# Fitting an antibody to a DUF2577 protein

The surface this antibody covers runs from a serine and proline loop, across a patch of leucine, isoleucine and phenylalanine, to a histidine with acidic neighbours. It belongs to a DUF2577 domain-containing protein from Chengkuizengella marina. All structures and outcomes here are computed, and none has been measured.

Target sequence: MKNIDKLAQMFKERENQDYIGVTIGNVISTSPLRISYGQSVILESRHLVISKTFFNSHAEKGDKVMMMPDNKLKKWYVIDTVVSM

Starting antibody Fv: VH: EVQLQQSGAELVKPGASVKLSCTASGFTLEYYEMHWVKQRPEQGLEWIGRILAEFDERKYDPKFQGKATITADTSSNAAYLQLSSLTSEDTAVYFCAREANGLDYWGQGTLVTVSS VL: DIVLTQSPASLAVSLGQRATISCRASESDDYKSSLRIHWYQQKPGQPPKLLIYRLSNLASGIPTRFSGSGSRTDFTLTINPVEADDVATYYCQQPGSRSDAFGGGTKLEIK

Computed backbone of the complex, before any changes:
């Protein structure tokens, strides 16, 4: 494979990479905290890192939250509650 | 049955420190916000702070910053309030309470008396 | 920081009549904070007992003669009809982003 073909393949792979950026979760429980993402993913305490802003928001079941994952999808950072989606 | 059992009354000298305990039964303390509330003799309720052990997060009323330290021990299912540099103004009953929908369960309170 | 002012500081009400206790917040911490007003009853020598949570929801085992209402910065606990067992001090609380402060309390007595 020529050097220019390798470079093109690298760009294609990066261009097709799925990114999960800022997204909306739903609080389904608070004691313990559990947040649903999409239709089938439930995030539990071991998956979550909460901000002080979220902690101070007094979140309730049914609240929506702004969150984002790390690059390996092992931790999800809960930033704040949001008003609606 | 949900219960919060607090440690016994304390008689302490000015300048000392004291550590009060609140042991939960009937629920897993780690997953609930636990609050501490001060009540001086014949006075109202003063919110001290809260802890959520699940995430090692805590918040204090500004009046208690530097005075109060709230901790929890999930293995003993207990929360603690430490008060430092005690003065006569710290003489009060101290309550722990669990938050779910409001402060729905309260301990019996611990009287701290600061006396020369 | 938010200051919660309860009024009156004390009131005396005849058995069977309506008691109205006011709680006013000095400012709204955020738009949700007014929806988080809680009310507590405390009798001498006892811990507080939750009556109303999140503005108007009755806590478990609390009779329907207790009710909460209000909006923005003005909140009301109503006891109707007042019974002898209601002799106590009542506190409001507004959990907020900076503090979960209590009001100063209102002492209810029977005339």

Numbering is sequential along each chain, with no antibody scheme applied. Each candidate is built on the running best and compared with it, beginning with the starting design.

## The heavy-chain loops and their neighbours

Q: How is binding affected by heavy-chain Y31M?

A: Very negatively, by prediction. This CDR-H1 tyrosine rests on target Ser31 and Pro32 and hydrogen-bonds to that serine through its backbone. With flexible methionine there, no reliable complex emerges, so the cause is unclear.

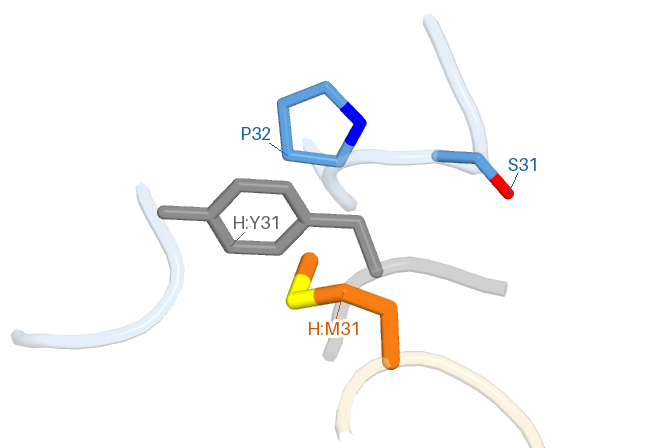
Heavy-chain Y31M beside target Ser31 and Pro32, with the old side chain gray, the new one orange and target residues blue. Dashes in these pictures mark polar contacts in a single prediction; the discussion ignores those that don't recur across predictions.

Q: Heavy-chain F55W and E57D with light-chain G96Y: good idea or bad idea for binding?

A: Bad idea; predicted binding drops sharply. Heavy-chain Phe55 nestles among target Leu33, Ser45, Leu48 and Ile50, while heavy-chain Glu57 forms a salt bridge with target Lys52. Light-chain Gly96 makes a backbone hydrogen bond to target His58. The larger rings may crowd these sites, but the candidate has no dependable placement to inspect.

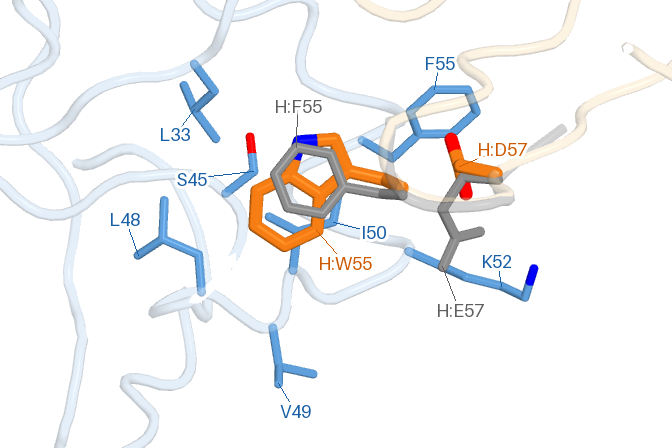
Heavy-chain F55W and E57D overlaid on the earlier pose, near target Leu33, Leu48, Ile50 and Lys52.

Q: Are heavy-chain Y31W and F55W with light-chain P95V harmful or helpful?

A: Very harmful, the prediction says. Bulkier rings replace those facing target Pro32 and the hydrophobic patch, and valine replaces the proline against target His58. The binding arrangement becomes uncertain. Both candidates containing F55W fare badly, though neither isolates it.

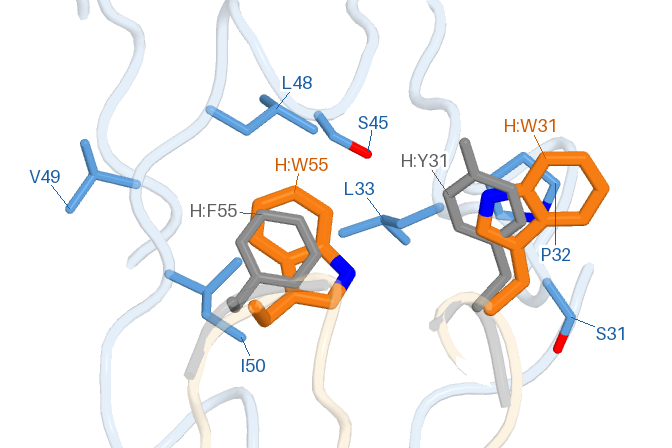
Heavy-chain F55W and Y31W overlaid on the earlier pose, near target Ser31, Pro32, Leu33 and Ile50.

Q: How is binding affected by heavy-chain E54D with light-chain Y31E?

A: It is predicted to fall steeply. Heavy-chain Glu54 in CDR-H2 hydrogen-bonds to target Ser45 and the backbone of target Leu33, which the shorter aspartate may struggle to reach. The other replacement puts a charge where tyrosine meets nonpolar target Val83. Without a trustworthy structure, both explanations are guesses.

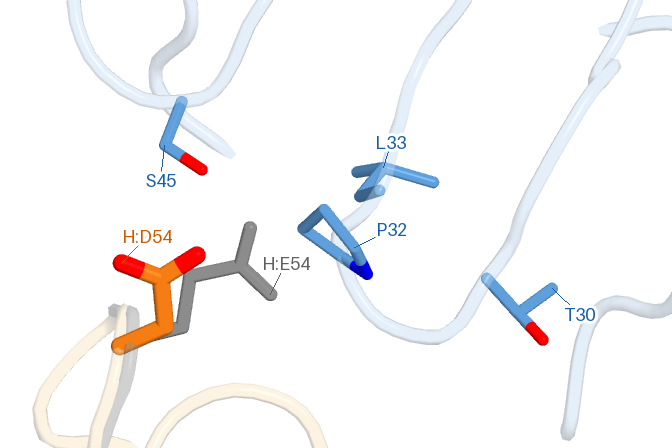
Heavy-chain E54D overlaid on the earlier pose, near target Pro32, Leu33 and Ser45.

Q: Heavy-chain L52F: good idea or bad idea?

A: Bad idea; modelled binding drops. The new ring touches target Phe55, as leucine does. However, heavy-chain Tyr31 loses its hold on target Ser31, and heavy-chain Glu54 leaves target Pro32. The added bulk seems to disturb its neighbours.

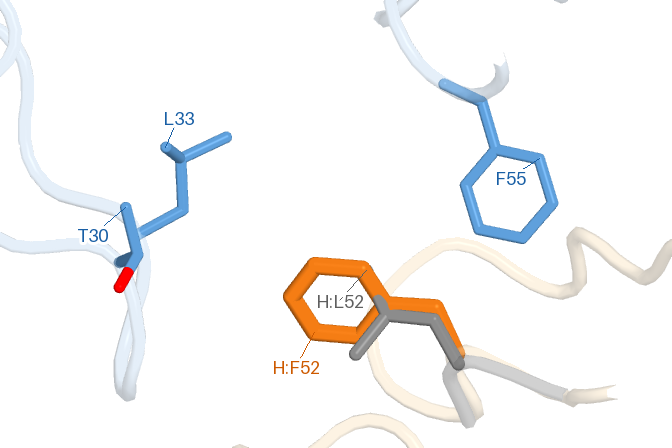
Heavy-chain L52F beside target Thr30, Leu33 and Phe55.

Q: Are heavy-chain Y32S and R50A with light-chain R54Y harmful or helpful?

A: Strongly harmful, as modelled. Heavy-chain Arg50 lies against target Phe55 and His58, hydrogen-bonding to the former's backbone and to the histidine, which alanine's side chain cannot do. The other replacements remove a ring on target Ser31 and the charge paired with target Glu60. No convincing complex results, and the blame cannot be divided.

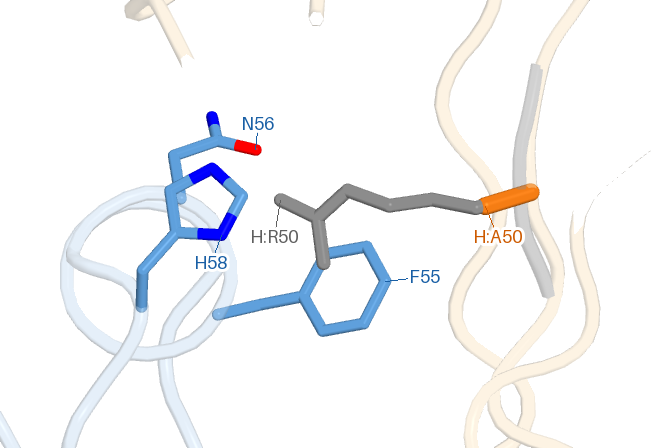
Heavy-chain R50A overlaid on the earlier pose, near target Phe55, Asn56 and His58.

Q: How is binding affected by heavy-chain Y31R, Y32D and L52A?

A: Very negatively, in the model. Charged residues replace the tyrosines lying against target Ser31, and alanine shortens the leucine that reaches target Phe55. Lost surface contact is a plausible cause, but the antibody's position is unresolved.

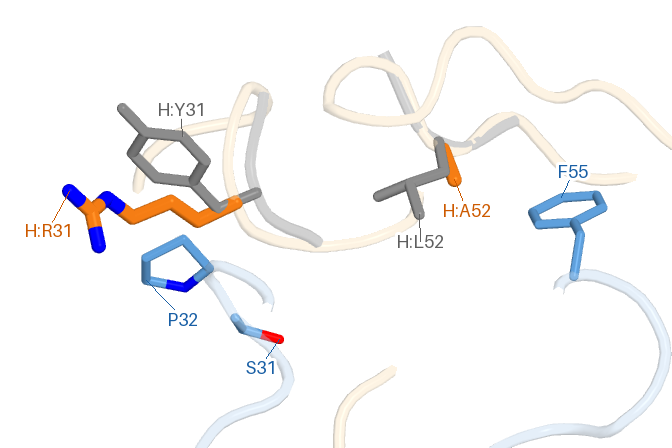
Heavy-chain Y31R and L52A overlaid on the earlier pose, near target Ser31, Pro32 and Phe55.

## Around target Phe55 and His58

Q: Light-chain L35S and P95L: good idea or bad idea?

A: Good idea; predicted affinity rises, and this becomes the running best. Leu95 in CDR-L3 keeps the proline's contact with target His58, while position 35 has no lasting target contact before or after. Light-chain Gly96 loses its bond to that histidine, but heavy-chain Glu99 gains one, and the heavy-chain Arg58 backbone bonds to target Lys52. The loops may be settling differently, though neither replacement can be credited alone.

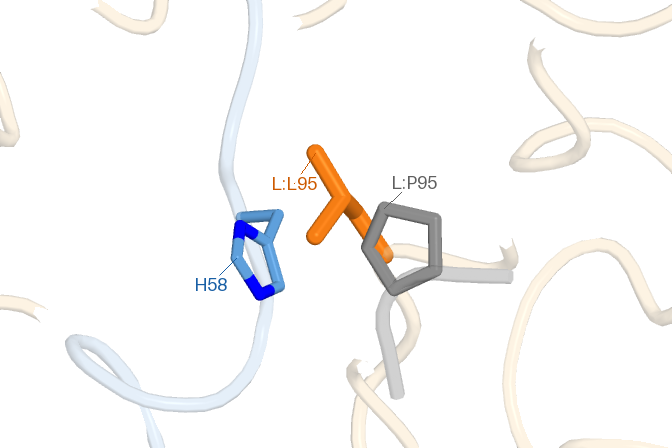
Light-chain P95L beside target His58.

Q: Are heavy-chain E54A and E57Y with light-chain R36L harmful or helpful?

A: Very harmful, computationally. Heavy-chain Glu54 bonds to the target Leu33 backbone, heavy-chain Glu57 pairs with target Lys52, and light-chain Arg36 now pairs with target Glu60 and Asp63. Removing all these charges may cost too much polar anchoring, and the model finds no credible fit.

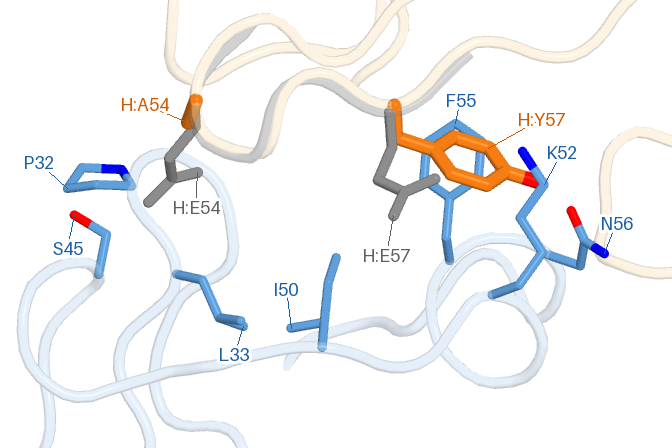
Heavy-chain E57Y and E54A overlaid on the earlier pose, near target Leu33, Ser45, Lys52 and Phe55.

Q: How is binding affected by heavy-chain Y32L and K59T with light-chain S97L?

A: Predicted binding is far weaker. Heavy-chain Tyr32 rests on target Ser31, whereas heavy-chain Lys59 and light-chain Ser97 only graze the area around target Asn56. The candidate cannot be placed reliably, and such modest contacts do not explain the loss.

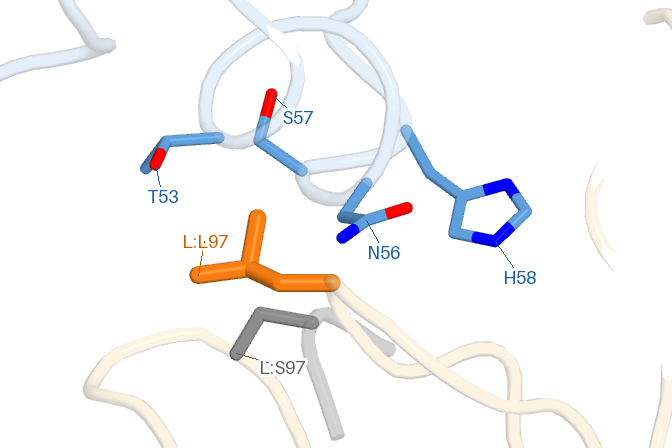
Light-chain S97L overlaid on the earlier pose, near target Asn56, Ser57 and His58.

Q: Heavy-chain E57V: good idea or bad idea?

A: Good idea; computed affinity rises, and the running best takes it on. Valine keeps the contact with target Phe55 but gives up target Ile50 and the salt bridge to target Lys52. Heavy-chain Arg58 also releases that lysine, while heavy-chain Glu33 comes against target Phe55. A compact nonpolar side chain probably suits this ring better than a carboxylate, which is costly to strip of water.

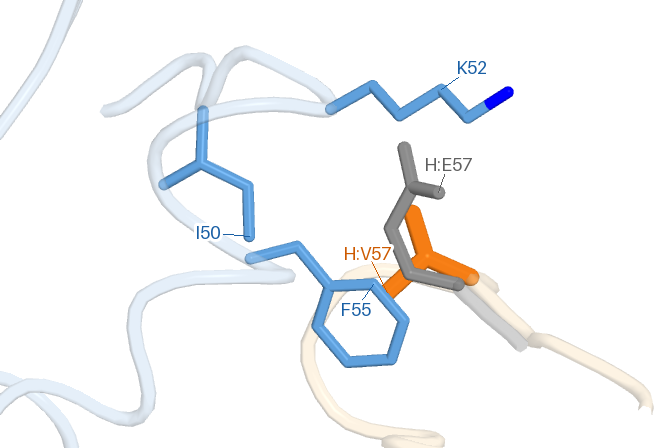
Heavy-chain E57V beside target Ile50, Lys52 and Phe55.

## The patch around target Leu33 and Ser45

Q: Are heavy-chain F55H and light-chain K32R and R36S harmful or helpful?

A: Markedly harmful, by prediction. The new histidine hydrogen-bonds to target Ser45 and keeps target Leu48 and Ile50, but loses target Leu33. Heavy-chain Glu54 beside it loses its grip too. Light-chain Ser36 makes no lasting contact, although light-chain Arg32 takes over the backbone bonds to target Ser57 and His58 and still pairs with target Asp63. The polar ring may suit the greasy patch poorly, but it is not tested alone.

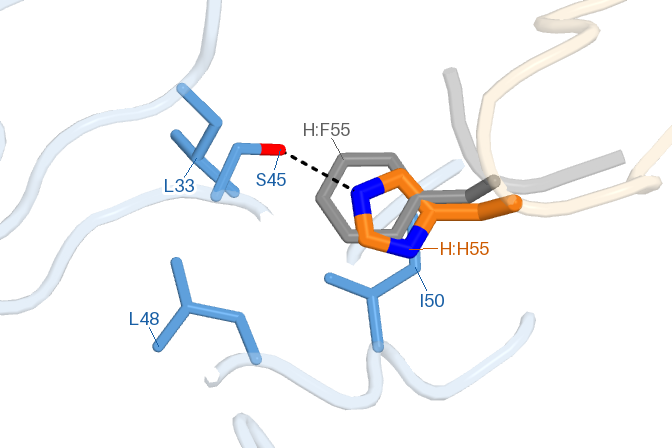
Heavy-chain F55H among target Leu33, Ser45, Leu48 and Ile50.

Q: How is binding affected by heavy-chain Y32K and E54M with light-chain R54K?

A: Very negatively, as computed. Heavy-chain Lys32 adds a hydrogen bond to target Ser31, and light-chain Lys54 preserves the salt bridge to target Glu60. Heavy-chain Met54 touches only target Ser45, losing target Pro32 and the Leu33 backbone bond. That loss is a likely contributor.

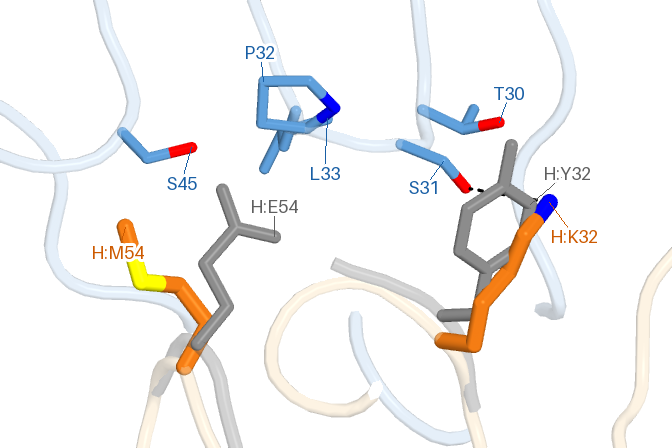
Heavy-chain E54M and Y32K near target Ser31, Pro32, Leu33 and Ser45.

Q: Heavy-chain R50G and E54T: good idea or bad idea?

A: Bad idea; expected binding plunges. Both original side chains reach the target's backbone, arginine at Phe55 and glutamate at Leu33. Glycine has no side chain and threonine is probably too short. No well-defined complex remains.

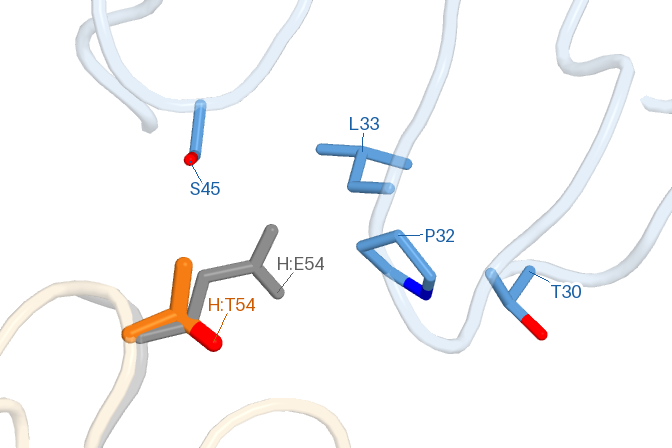
Heavy-chain E54T overlaid on the earlier pose, near target Pro32, Leu33 and Ser45.

## From target Ser31 across to His58

Q: Is heavy-chain Y31D harmful or helpful?

A: Very harmful, the model suggests. Yet aspartate keeps the backbone bond to target Ser31 and still touches target Ser31 and Pro32, so the contacts do not explain it. A negative charge may be unwelcome against this uncharged loop.

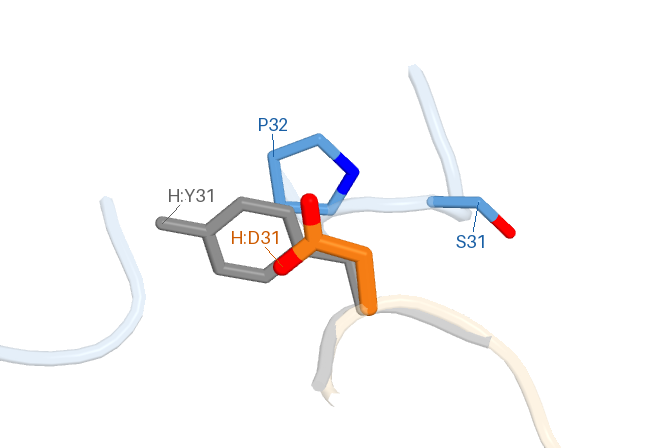
Heavy-chain Y31D beside target Ser31 and Pro32.

Q: How is binding affected by heavy-chain Y31S with light-chain L95M?

A: It isn't, really, by prediction, and the running best stays. Serine keeps the tyrosine's contacts, and methionine still meets target His58. Heavy-chain Lys59 gains a hydrogen bond to target Asn56, while heavy-chain Glu54 loses its bond to target Leu33. A ring at heavy-chain position 31 thus appears dispensable, at least in this pairing.

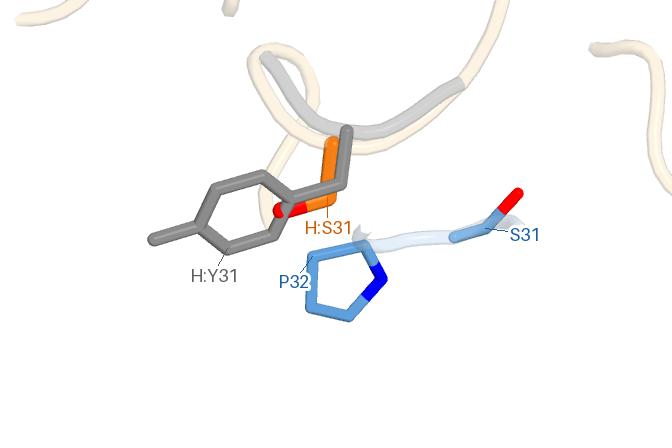
Heavy-chain Y31S beside target Ser31 and Pro32.

Q: Heavy-chain E33D and E99L with light-chain N57T: good idea or bad idea?

A: Good idea; predicted affinity rises, and all are carried into the running best. Heavy-chain Asp33 only brushes target Phe55 and His58, and Leu99 in CDR-H3 trades a hydrogen bond to that histidine for a faint touch. Light-chain position 57 stays without steady contact. Heavy-chain Arg50 loses its bond to the histidine, and light-chain Arg36 loses both that contact and its salt bridge to target Glu60. These losses do not explain the gain, though having less charge near the interface might help.

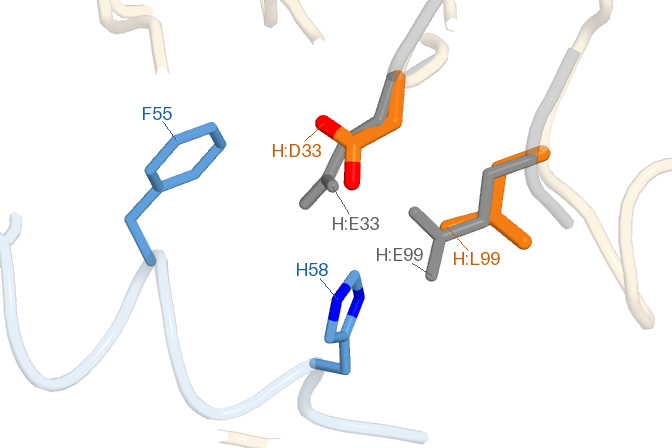
Heavy-chain E33D and E99L near target Phe55 and His58.

Q: Are heavy-chain Y31D and D33N with light-chain G96S harmful or helpful?

A: Harmful, according to the prediction. Heavy-chain Asp31 keeps target Pro32 but loses target Ser31, and heavy-chain Glu54 loses its bond to target Leu33. Heavy-chain Asn33 and light-chain Ser96 make only glancing contacts. Heavy-chain Arg50 and light-chain Asp100 gain contact with target His58, evidently not enough to compensate. Y31D is the main suspect, given its result alone.

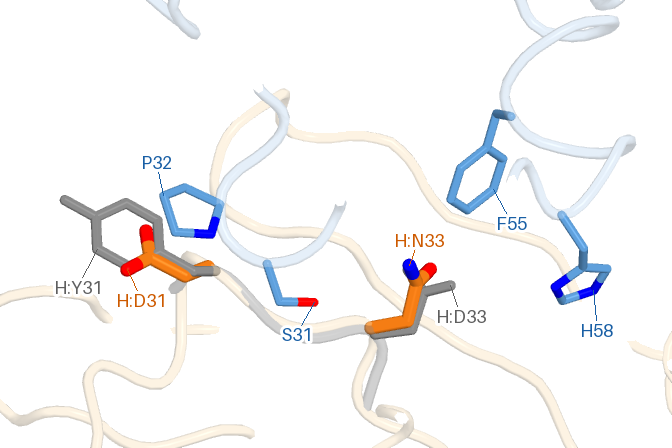
Heavy-chain Y31D and D33N near target Ser31, Pro32, Phe55 and His58.

## The whole interface

The best design carries heavy-chain E33D, E57V and E99L with light-chain L35S, N57T and P95L. Its interface is modelled with confidence, and it is predicted to bind far better than the start.

Final sequence: VH: EVQLQQSGAELVKPGASVKLSCTASGFTLEYYDMHWVKQRPEQGLEWIGRILAEFDVRKYDPKFQGKATITADTSSNAAYLQLSSLTSEDTAVYFCARLANGLDYWGQGTLVTVSS VL: DIVLTQSPASLAVSLGQRATISCRASESDDYKSSSRIHWYQQKPGQPPKLLIYRLSTLASGIPTRFSGSGSRTDFTLTINPVEADDVATYYCQQLGSRSDAFGGGTKLEIK

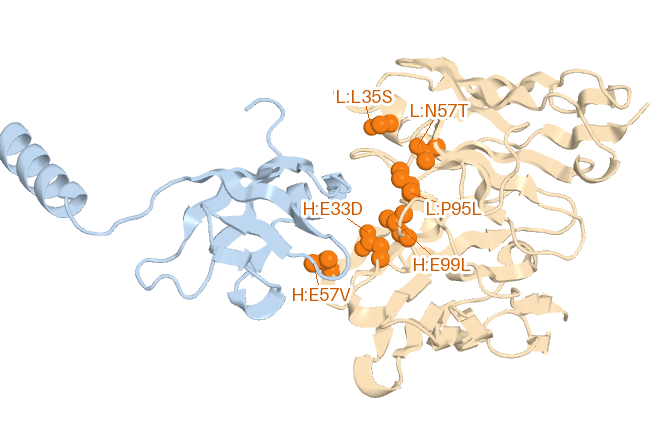
The final complex, with the target pale blue, the binder pale orange and side chains that differ from the start as orange spheres.

The predictions favor a nonpolar core: heavy-chain Phe55 among target Leu33, Leu48 and Ile50, with heavy-chain Leu52 and Val57 against target Phe55. They also favor long, charged side chains that reach the target's backbone, namely heavy-chain Glu54 at Leu33, heavy-chain Arg50 at Phe55 and light-chain Arg36 at Ser57. Every candidate replacing one of these fares far worse, though always with other changes present.

At the edges, the favored design keeps heavy-chain Tyr31 and Tyr32 on target Ser31, light-chain Tyr31 on target Val83 and light-chain Lys32 paired with target Asp63. Target His58 takes nonpolar contact from light-chain Leu95 and a hydrogen bond from light-chain Asp100.

The predictions argue against methionine or aspartate at heavy-chain position 31, phenylalanine at heavy-chain 52 and, less certainly, tryptophan or histidine at heavy-chain 55. They give little reason to preserve salt bridges to target Lys52 or Glu60 at the expense of a close fit in the core.